The target is a cupin domain-containing protein from an Armatimonadota bacterium.

Target sequence: MRKITLSELPESALPAETGTVLRRFTGGENLTLARITFAAGSVLPGHAHVNEQFTVVLEGTLRFVGKDGETTDVHAGEVMHLPPHVFHGATALTDATVLDVFAPVRADWGTPQAG

Starting nanobody, numbered sequentially along the chain: QVQLQESGGGLVQAGGSLRLSCAASERTFSIQIMGWFRQGPGKEREFAAAIRLYEDMTYYADSVKGRFTISRDNDKNTVYLQMNSLKPDDTAVYYCAASWYDDLAEYKKEEFLDYWGQGTQVTVSS

Computed backbone of the complex, before any changes:
């Protein structure tokens, strides 16, 4: 077993349509865990992946946008469940901090790099 | 609905160059990966090149690496394939393809490709 300190993981930018979205992540054999910070007004473009995702909002409010433009606002203490293959985008209505959990691992993100 | 239109195919002598273009019919921020597949005579369609539009990261099949260069113009939703040092084995129909999946592994599998062009013929004479 190993303790991991999220604030010591390398920080990198996620692709954003506008604004700033920053990622710190670590992965095990089956899961990727990421802390994501959003500057208010930031927009992640809609996308999909094979990974099932839970997004736990720790601070602020994140607006999720589905394929048909429908929105769901997720506040601090709430969780968005995204089944595999589900198209989703996100807009930060405030500065926001979330914890994303992916299964299987986000192999496309590679190994965390020293920041 | 997004439609992809290829252009720039044609007949070229071995050792020559061609530049293919693929234009999306409308802007969409949800296309994550665009690129090219090709199908030669009597062969299965195979991956050639792709670009991650938001990270500007490029990927190539081994058979074209060093000779082909993919690039993009986000203002026009257009990707380009510069093909240099062409060989007769590069003769194929070249298809533009795009996906809202953000992982290259899925992009290489046709079942995860959301948009396809009609294809443009490239013929390389010896």
């Amino acid at each position: 077993m190993r303790k991991i300190t999220l604030s010591e993981l390398p920080e990198s930018a996620l692709p954003a349509e506008t604004g700033t979205v920053l990622r710190r992540f670590t992965g095990g054999e089956n899961l990727t865990l990421a802390r994501i910070t959003f500057a208010a007004g930031s927009v992640l473009p809609g996308h999909a992946h094979v990974n099932e995702q839970f997004t736990v909002v720790l601070e602020g409010t994140l607006r999720f946008v589905g394929k048909d433009g429908e929105t769901t606002d997720v506040h601090a203490g709430e969780v968005m469940h995204l089944p595999p293959h589900v198209f989703h985008g996100a807009t930060a209505l405030t500065d926001a901090t979330v914890l994303d959990v992916f299964a299987p691992v986000r192999a496309d993100w590679g190994t965390p790099q020293a920041g | 609905q997004v439609q992809l239109q290829e252009s720039g195919g044609g007949l070229v002598q071995a050792g020559g160059s061609l530049r293919l273009s693929c234009a999306a019919s409308e802007r969409t921020f949800s296309i994550q990966i665009m690129g090219w597949f090709r199908q030669g005579p009597g062969k299965e369609r195979e991956f050639a090149a792709a670009i991650r539009l938001y990270e500007d990261m490029t990927y190539y099949a081994d058979s074209v690496k060093g000779r082909f260069t993919i690039s993009r113009d986000n203002d026009k939703n257009t990707v380009y394939l510069q093909m240099n040092s062409l060989k007769p084995d590069d003769t194929a129909v070249y298809y533009c393809a795009a996906s809202w999946y953000d992982d290259l592994a899925e992009y290489k599998k046709e079942e995860f490709l959301d948009y396809w062009g009609q294809g443009t013929q490239v013929t390389v004479s010896s």

All structures here are computed, and each effect on binding is a prediction from the modelled interface rather than a measurement.

Would changing the nanobody's aspartate 102 to tryptophan and aspartate 103 to arginine count as affinity maturation? No, predicted affinity erodes sharply, and no reliable pose emerges. In the starting design, our first template, Asp102 of CDR3 forms a salt bridge with target Arg106 and a backbone hydrogen bond with target Ala48. Both aspartates lie near the target's negative Asp108, so arginine at 103 could be attractive, but tryptophan at 102 cannot keep the salt bridge.

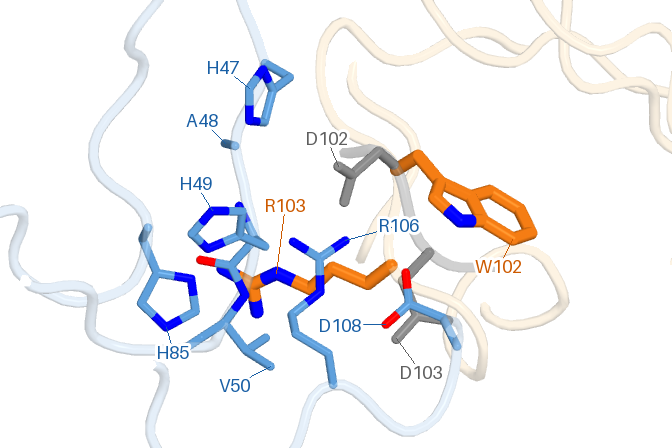
Trp102 and Arg103, laid onto the template's pose near target Ala48, Arg106 and Asp108, with old side chains gray, new ones orange and target residues blue. Each close-up shows one of several predicted models, with close polar atoms joined by dashes; some don't hold up in repeat predictions, and the text doesn't count them.

Is tyrosine 101 to arginine beneficial, detrimental or neutral? Strongly detrimental, by prediction. This CDR3 tyrosine rests against target Ala48 and His49 and hydrogen bonds to target His85. With arginine, the nanobody can no longer be placed with confidence. A flexible, charged chain is probably a poor stand-in for a rigid ring that holds a hydroxyl in position.

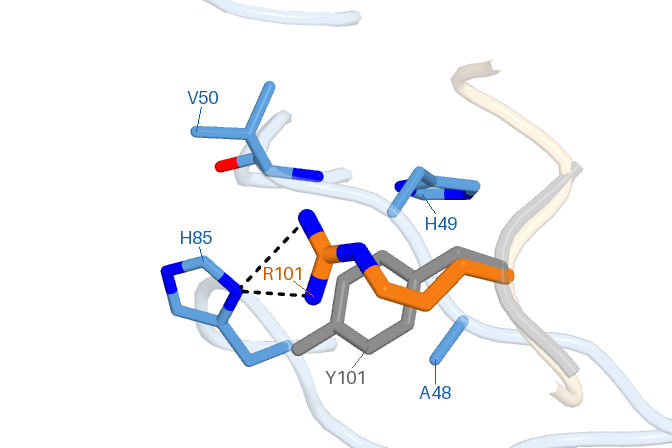
Tyrosine 101 to arginine, beside target Ala48, His49, Val50 and His85.

Is it harmful or helpful to combine tyrosine 101 to valine, aspartate 103 to glycine and glutamate 106 to aspartate? Very harmful, the prediction says, with no convincing pose. Valine has neither the ring nor the hydroxyl of Tyr101. Glycine removes the side chain touching target Asp108, and aspartate shortens the one lying against target Val50. Any of these could contribute.

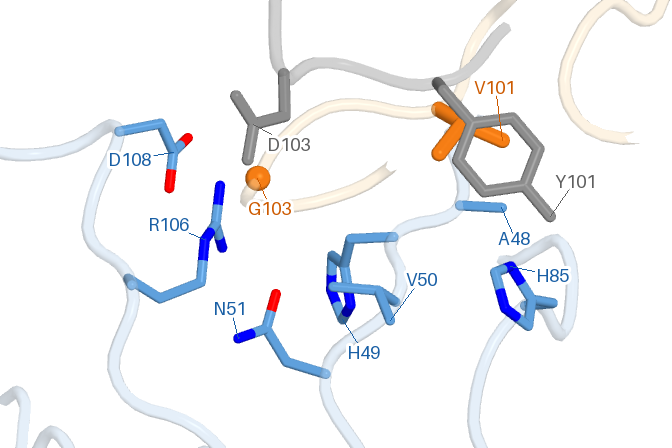
Tyrosine 101 to valine and aspartate 103 to glycine, near target His49, His85 and Asp108.

What about aspartate 103 to serine with phenylalanine 112 to tyrosine: worth it? Probably, yes, as a gain in binding is predicted. Ser103 still touches target Asp108, but no longer sets one negative charge beside another. Tyr112, also in CDR3, keeps the old ring's contact with target His85 and reaches target Val50 too. Either relief of repulsion or extra packing could explain the gain. This design becomes the template.

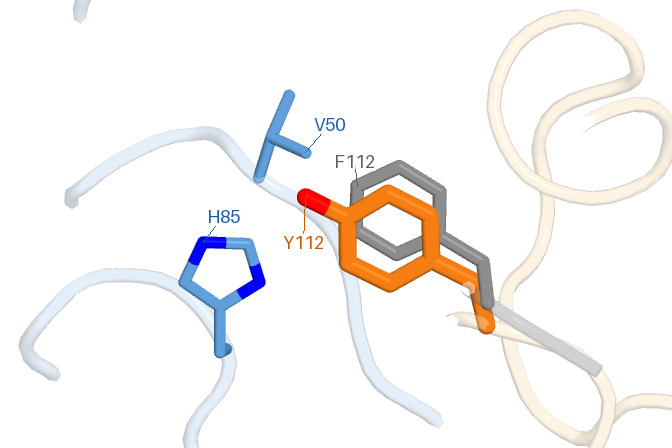
Phenylalanine 112 to tyrosine, beside target Val50 and His85.

Do phenylalanine 29 to valine, tyrosine 54 to lysine and tyrosine 101 to serine improve binding, or are they a liability? They are a major predicted liability, leaving the pose uncertain. Three rings go at once: Phe29 in CDR1 lies against target Glu17, Tyr54 in CDR2 against target Pro15 and Pro45, and Tyr101 against target Ala48, His49 and His85. Serine retains a hydroxyl, but is probably too short to deliver it to the same spot.

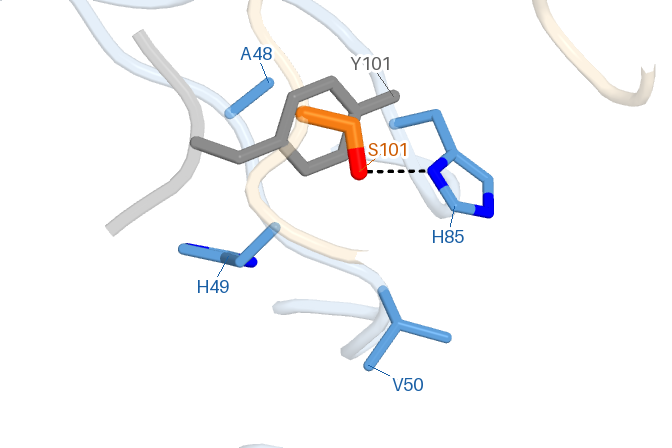
Tyrosine 101 to serine, near target Ala48, His49 and His85.

Would threonine 28 to asparagine, tyrosine 107 to phenylalanine and lysine 108 to threonine mature the nanobody? Yes, predicted affinity rises. Position 28 is in CDR1 and the other two are in CDR3, and none makes a lasting contact with the target before or after. The contacts therefore do not explain the gain. All three substitutions join the template.

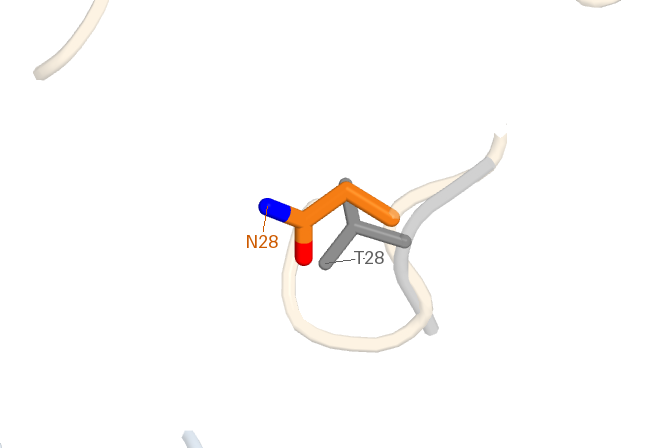
Threonine 28 to asparagine, with no target residue close enough to draw.

Which label fits arginine 52 to lysine, aspartate 102 to tyrosine and serine 103 to aspartate: beneficial, detrimental or neutral? Detrimental, with a large predicted loss and no dependable pose. Arg52 in CDR2 has no regular target contact to lose. The CDR3 substitutions look more suspect, since they remove the charge paired with target Arg106 and put one back beside target Asp108.

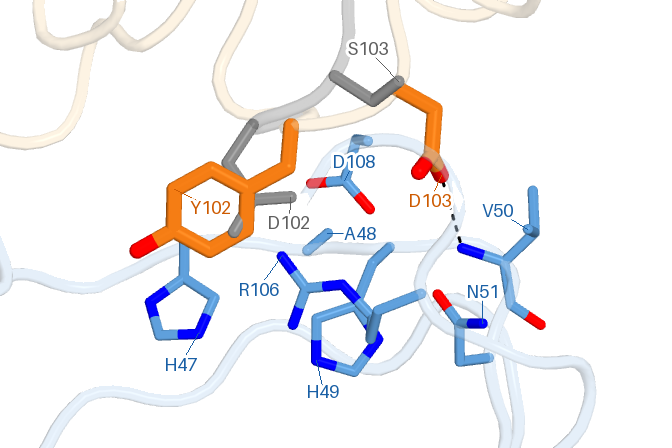
Aspartate 102 to tyrosine and serine 103 to aspartate, near target His47, Arg106 and Asp108.

Do phenylalanine 29 to tyrosine, tyrosine 101 to threonine and tyrosine 112 to phenylalanine harm or help? They are predicted to do considerable harm, and the placement becomes unreliable. Positions 29, against target Glu17 and Pro45, and 112, against target His85, both stay aromatic. Threonine at 101 is the more drastic change, unlikely to cover target Ala48 and His49 while reaching His85, though this design cannot separate the three.

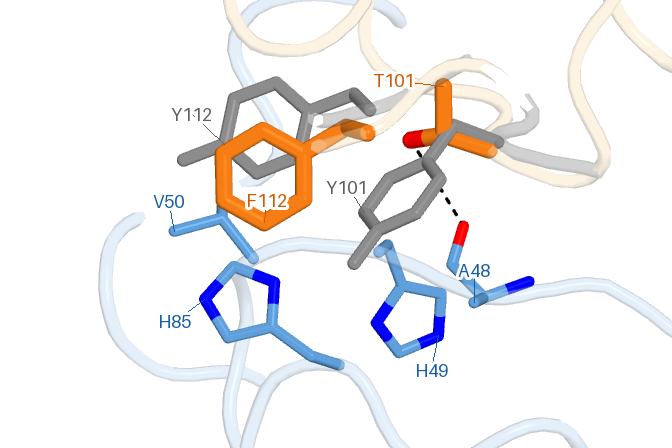
Tyrosine 101 to threonine and tyrosine 112 to phenylalanine, near target His49, Val50 and His85.

Is isoleucine 33 to valine worth making? Probably so, since binding is predicted to improve. The substitution trims one methyl group from a CDR1 residue, and neither version is in steady contact with the target. An effect on how the loops settle is conceivable, but the contacts offer no explanation. Val33 is carried into the template.

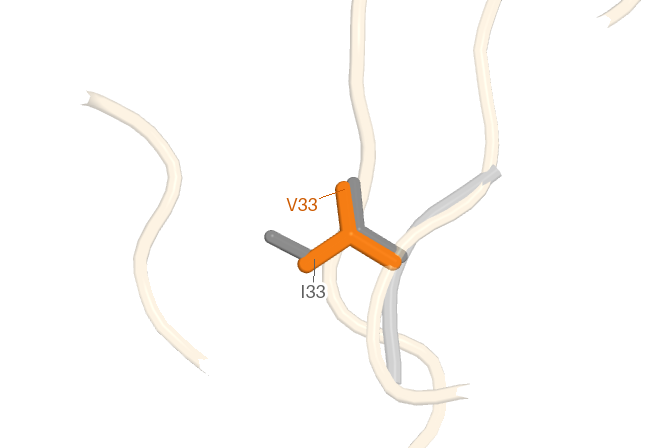
Isoleucine 33 to valine, with no target residue within drawing distance.

Are serine 30 to threonine, glutamate 55 to serine and aspartate 102 to glycine an improvement or a liability? A serious liability in the model, which finds no trustworthy pose. Ser30 in CDR1 hydrogen bonds to the backbone of target Gly46 and sits against target Phe87, where an added methyl might crowd it. Glu55 in CDR2 has no stable contact in this template. Glycine at 102 gives up the side chain that meets target His47 and Arg106, and may loosen the loop.

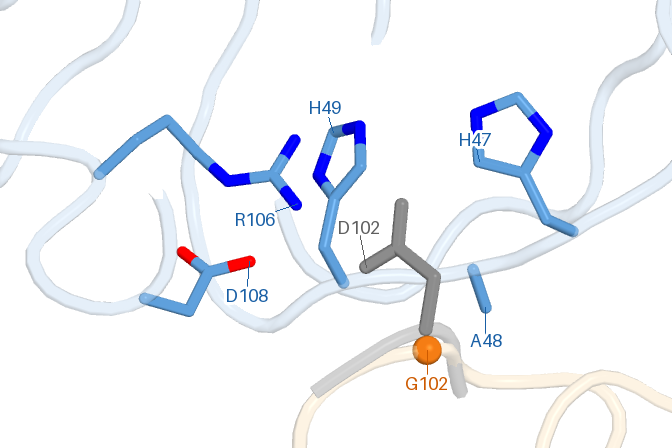
Aspartate 102 to glycine, laid onto the template's pose near target His47, Ala48 and Arg106.

Does serine 30 to phenylalanine with tyrosine 101 to phenylalanine mature affinity? No, predicted affinity drops steeply, and the binding pose is unresolved. Each substitution removes a hydroxyl from a residue that hydrogen bonds to the target, at Gly46 and His85 respectively. Phe30 also brings a bulky ring to the spot beside target Gly46 and Phe87 that a small serine occupied.

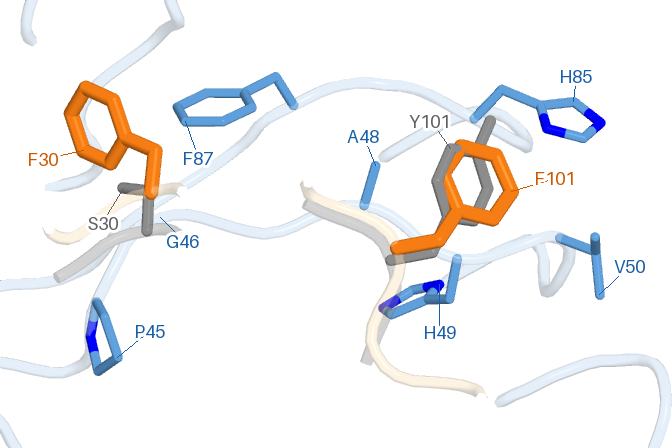
Phenylalanines at 30 and 101, near target Gly46, His49, His85 and Phe87.

How should we class glutamine 32 to asparagine, tyrosine 101 to leucine and aspartate 102 to glutamate: beneficial, detrimental or neutral? Highly detrimental as computed, with no firm pose. Gln32 in CDR1 hydrogen bonds to the backbone of target Gly46 and leans on target His47, and asparagine may fall short of both. Leucine cannot hydrogen bond to target His85 through its side chain, while glutamate keeps the charge facing target Arg106 but lengthens its tether.

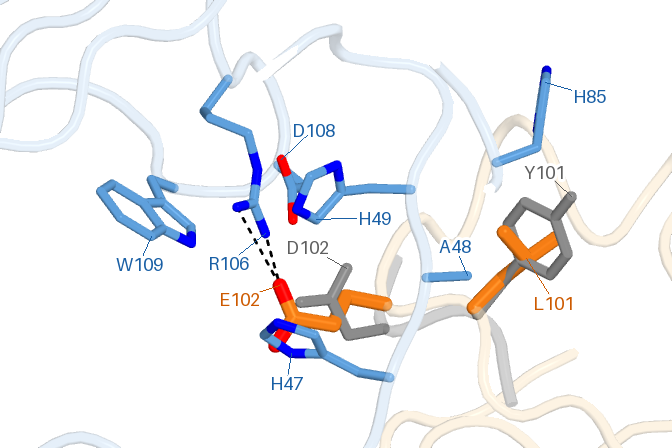
Aspartate 102 to glutamate and tyrosine 101 to leucine, near target His47, His85 and Arg106.

Harmful or helpful: glutamine 32 to tryptophan, glutamate 55 to leucine and aspartate 102 to asparagine? Apparently very harmful, as predicted binding falls and no credible pose remains. Asparagine preserves the shape of Asp102 but lacks the charge to form a salt bridge with target Arg106. Tryptophan may also fit poorly where Gln32 meets target Gly46 and His47. Position 55 has little contact at stake.

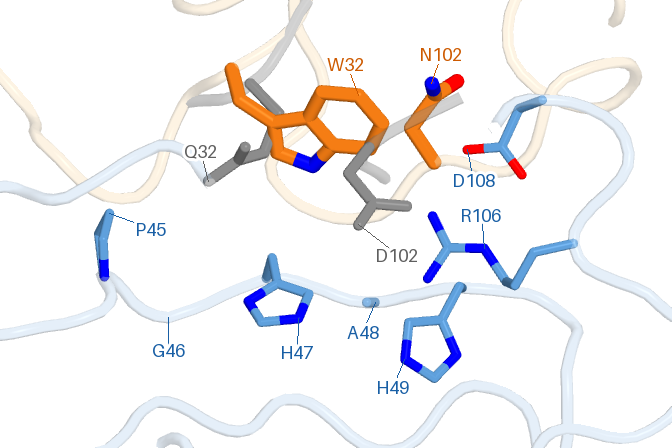
Aspartate 102 to asparagine and glutamine 32 to tryptophan, laid onto the template's pose near target Gly46, His47 and Arg106.

Is tyrosine 101 to phenylalanine worth it on its own? Probably not, for binding is predicted to fall a long way. The ring still lies against target Ala48, His49 and His85, and the nanobody's Asp102 even gains a hydrogen bond to target His47. What disappears is the hydroxyl and its hydrogen bond to His85. Because nothing else is substituted, this is good evidence that packing alone is not enough here.

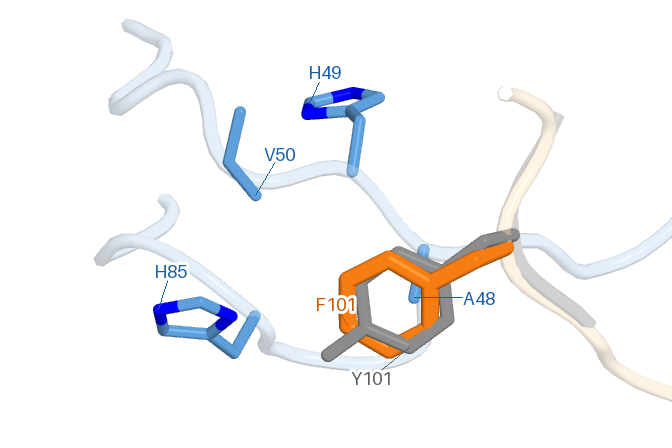
Tyrosine 101 to phenylalanine, beside target Ala48, His49 and His85.

Do phenylalanine 29 to leucine, serine 103 to glycine and leucine 113 to isoleucine improve binding, or hold it back? They hold it back, with a clear but more moderate predicted loss. Leu29 retains the contacts with target Glu17 and Pro45, and position 113 in CDR3 stays clear of the target. Gly103 loses touch with target Asp108. That lost contact, a floppier loop or the smaller side chain at 29 could be responsible.

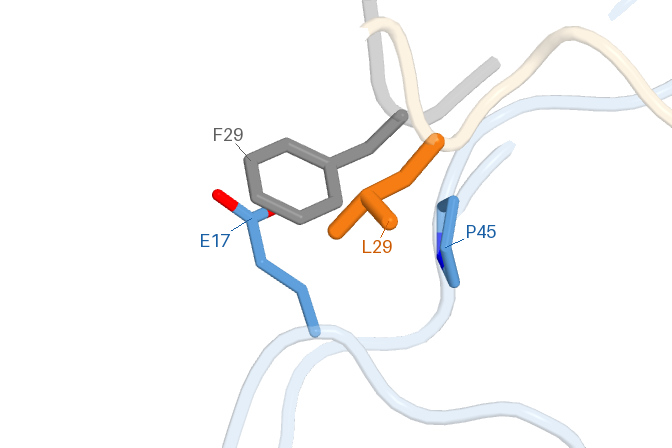
Phenylalanine 29 to leucine, beside target Glu17 and Pro45.

Would aspartate 102 to glutamate with glutamate 106 to glycine be an affinity-maturing step? No, modelled affinity erodes badly. Glu102 keeps the contact with target His47, the backbone bond to Ala48 and the salt bridge to Arg106. However, Gly106 no longer touches target Val50, and the nanobody's Ser103 loses its contact with target Asp108. Keeping the salt bridge is thus insufficient, perhaps because the surrounding loop must also fit.

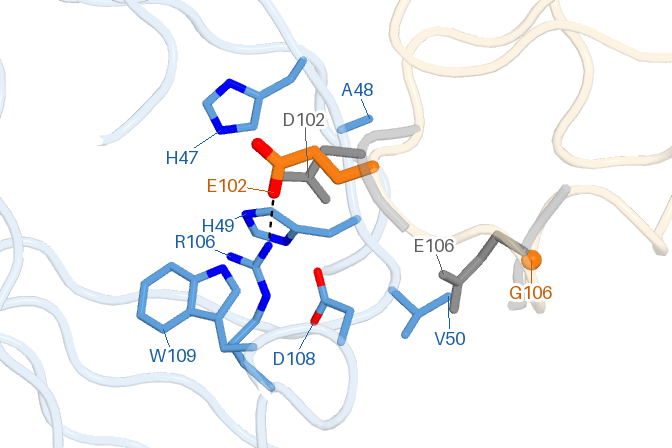
Aspartate 102 to glutamate and glutamate 106 to glycine, near target Val50, Arg106 and Asp108.

Beneficial, detrimental or neutral: serine 30 to aspartate, tyrosine 54 to tryptophan and tyrosine 101 to phenylalanine? Detrimental by a wide predicted margin. Asp30 keeps the contacts with target Gly46 and Phe87, Trp54 adds target Ala16 to Pro15 and Pro45, and Phe101 adds target Val50. Yet the hydrogen bond to target His85 is gone, while the nanobody's Ser103 and Tyr112 lose touch with target Asp108 and Val50, respectively. The new packing does not appear to compensate.

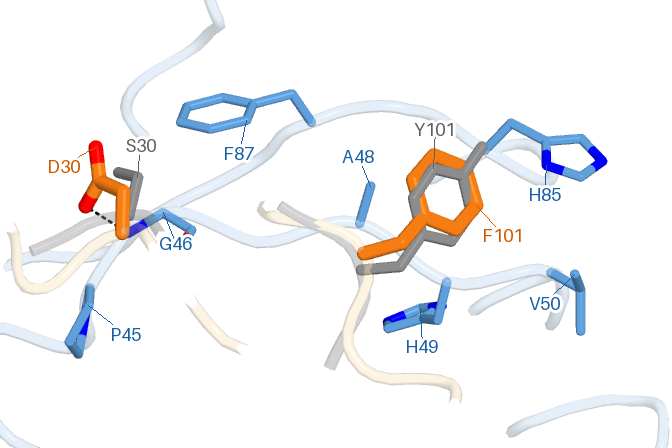
Tyrosine 101 to phenylalanine and serine 30 to aspartate, near target Gly46, Val50, His85 and Phe87.

Is it harmful or helpful to make serine 30 to aspartate, arginine 52 to phenylalanine and tyrosine 101 to serine? Severely harmful, by prediction, and the model cannot settle on a pose. Arg52 only grazes target Asp108 in the template, and Asp30 has already proved compatible with a pose beside target Gly46. Losing Tyr101's ring and its reach to target His85 is the likeliest cause, though it is not isolated here.

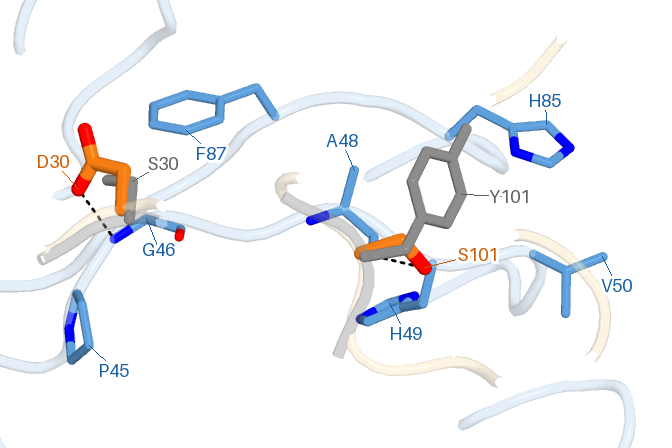
Tyrosine 101 to serine and serine 30 to aspartate, near target Gly46, His49, His85 and Phe87.

The best design overall carries Asn28, Val33, Ser103, Phe107, Thr108 and Tyr112. It is predicted to bind far better than the starting nanobody, with moderate confidence in its interface.

Final sequence: QVQLQESGGGLVQAGGSLRLSCAASERNFSIQVMGWFRQGPGKEREFAAAIRLYEDMTYYADSVKGRFTISRDNDKNTVYLQMNSLKPDDTAVYYCAASWYDSLAEFTKEEYLDYWGQGTQVTVSS

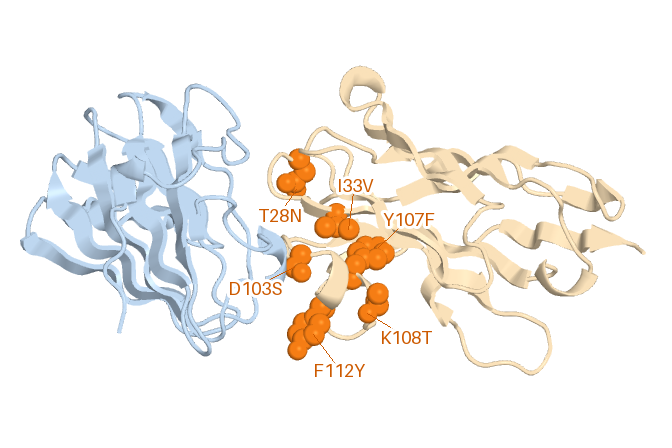
The whole final complex, with the target pale blue, the nanobody pale orange and side chains that differ from the start as orange spheres.

For this target, the predictions favor a CDR3 that lies along the loop around target Ala48, held by backbone hydrogen bonds from the nanobody's Trp100 and Asp102. Trp100, never varied, also rests on target Lys67 and Phe87. The firmest preference is tyrosine at 101, with a ring for packing and a hydroxyl for target His85. Aspartate at 102, facing target Arg106, also looks worth keeping, although every replacement came with other changes. Nearby, the favored set is a small neutral serine at 103 beside target Asp108, glutamate at 106 against target Val50, and tyrosine at 112 against target Val50 and His85.

In the other loops, the best model keeps the polar Ser30 and Gln32 bonded to the backbone of target Gly46, with aromatic rings at 29 and 54 flanking target Pro45. Small changes away from the contacts, such as valine at 33, can also help predicted binding. The predictions argue against replacing Tyr101, removing the charge at 102, putting glycine at the CDR3 contact positions, or trading the hydrogen bond to target His85 for more packing.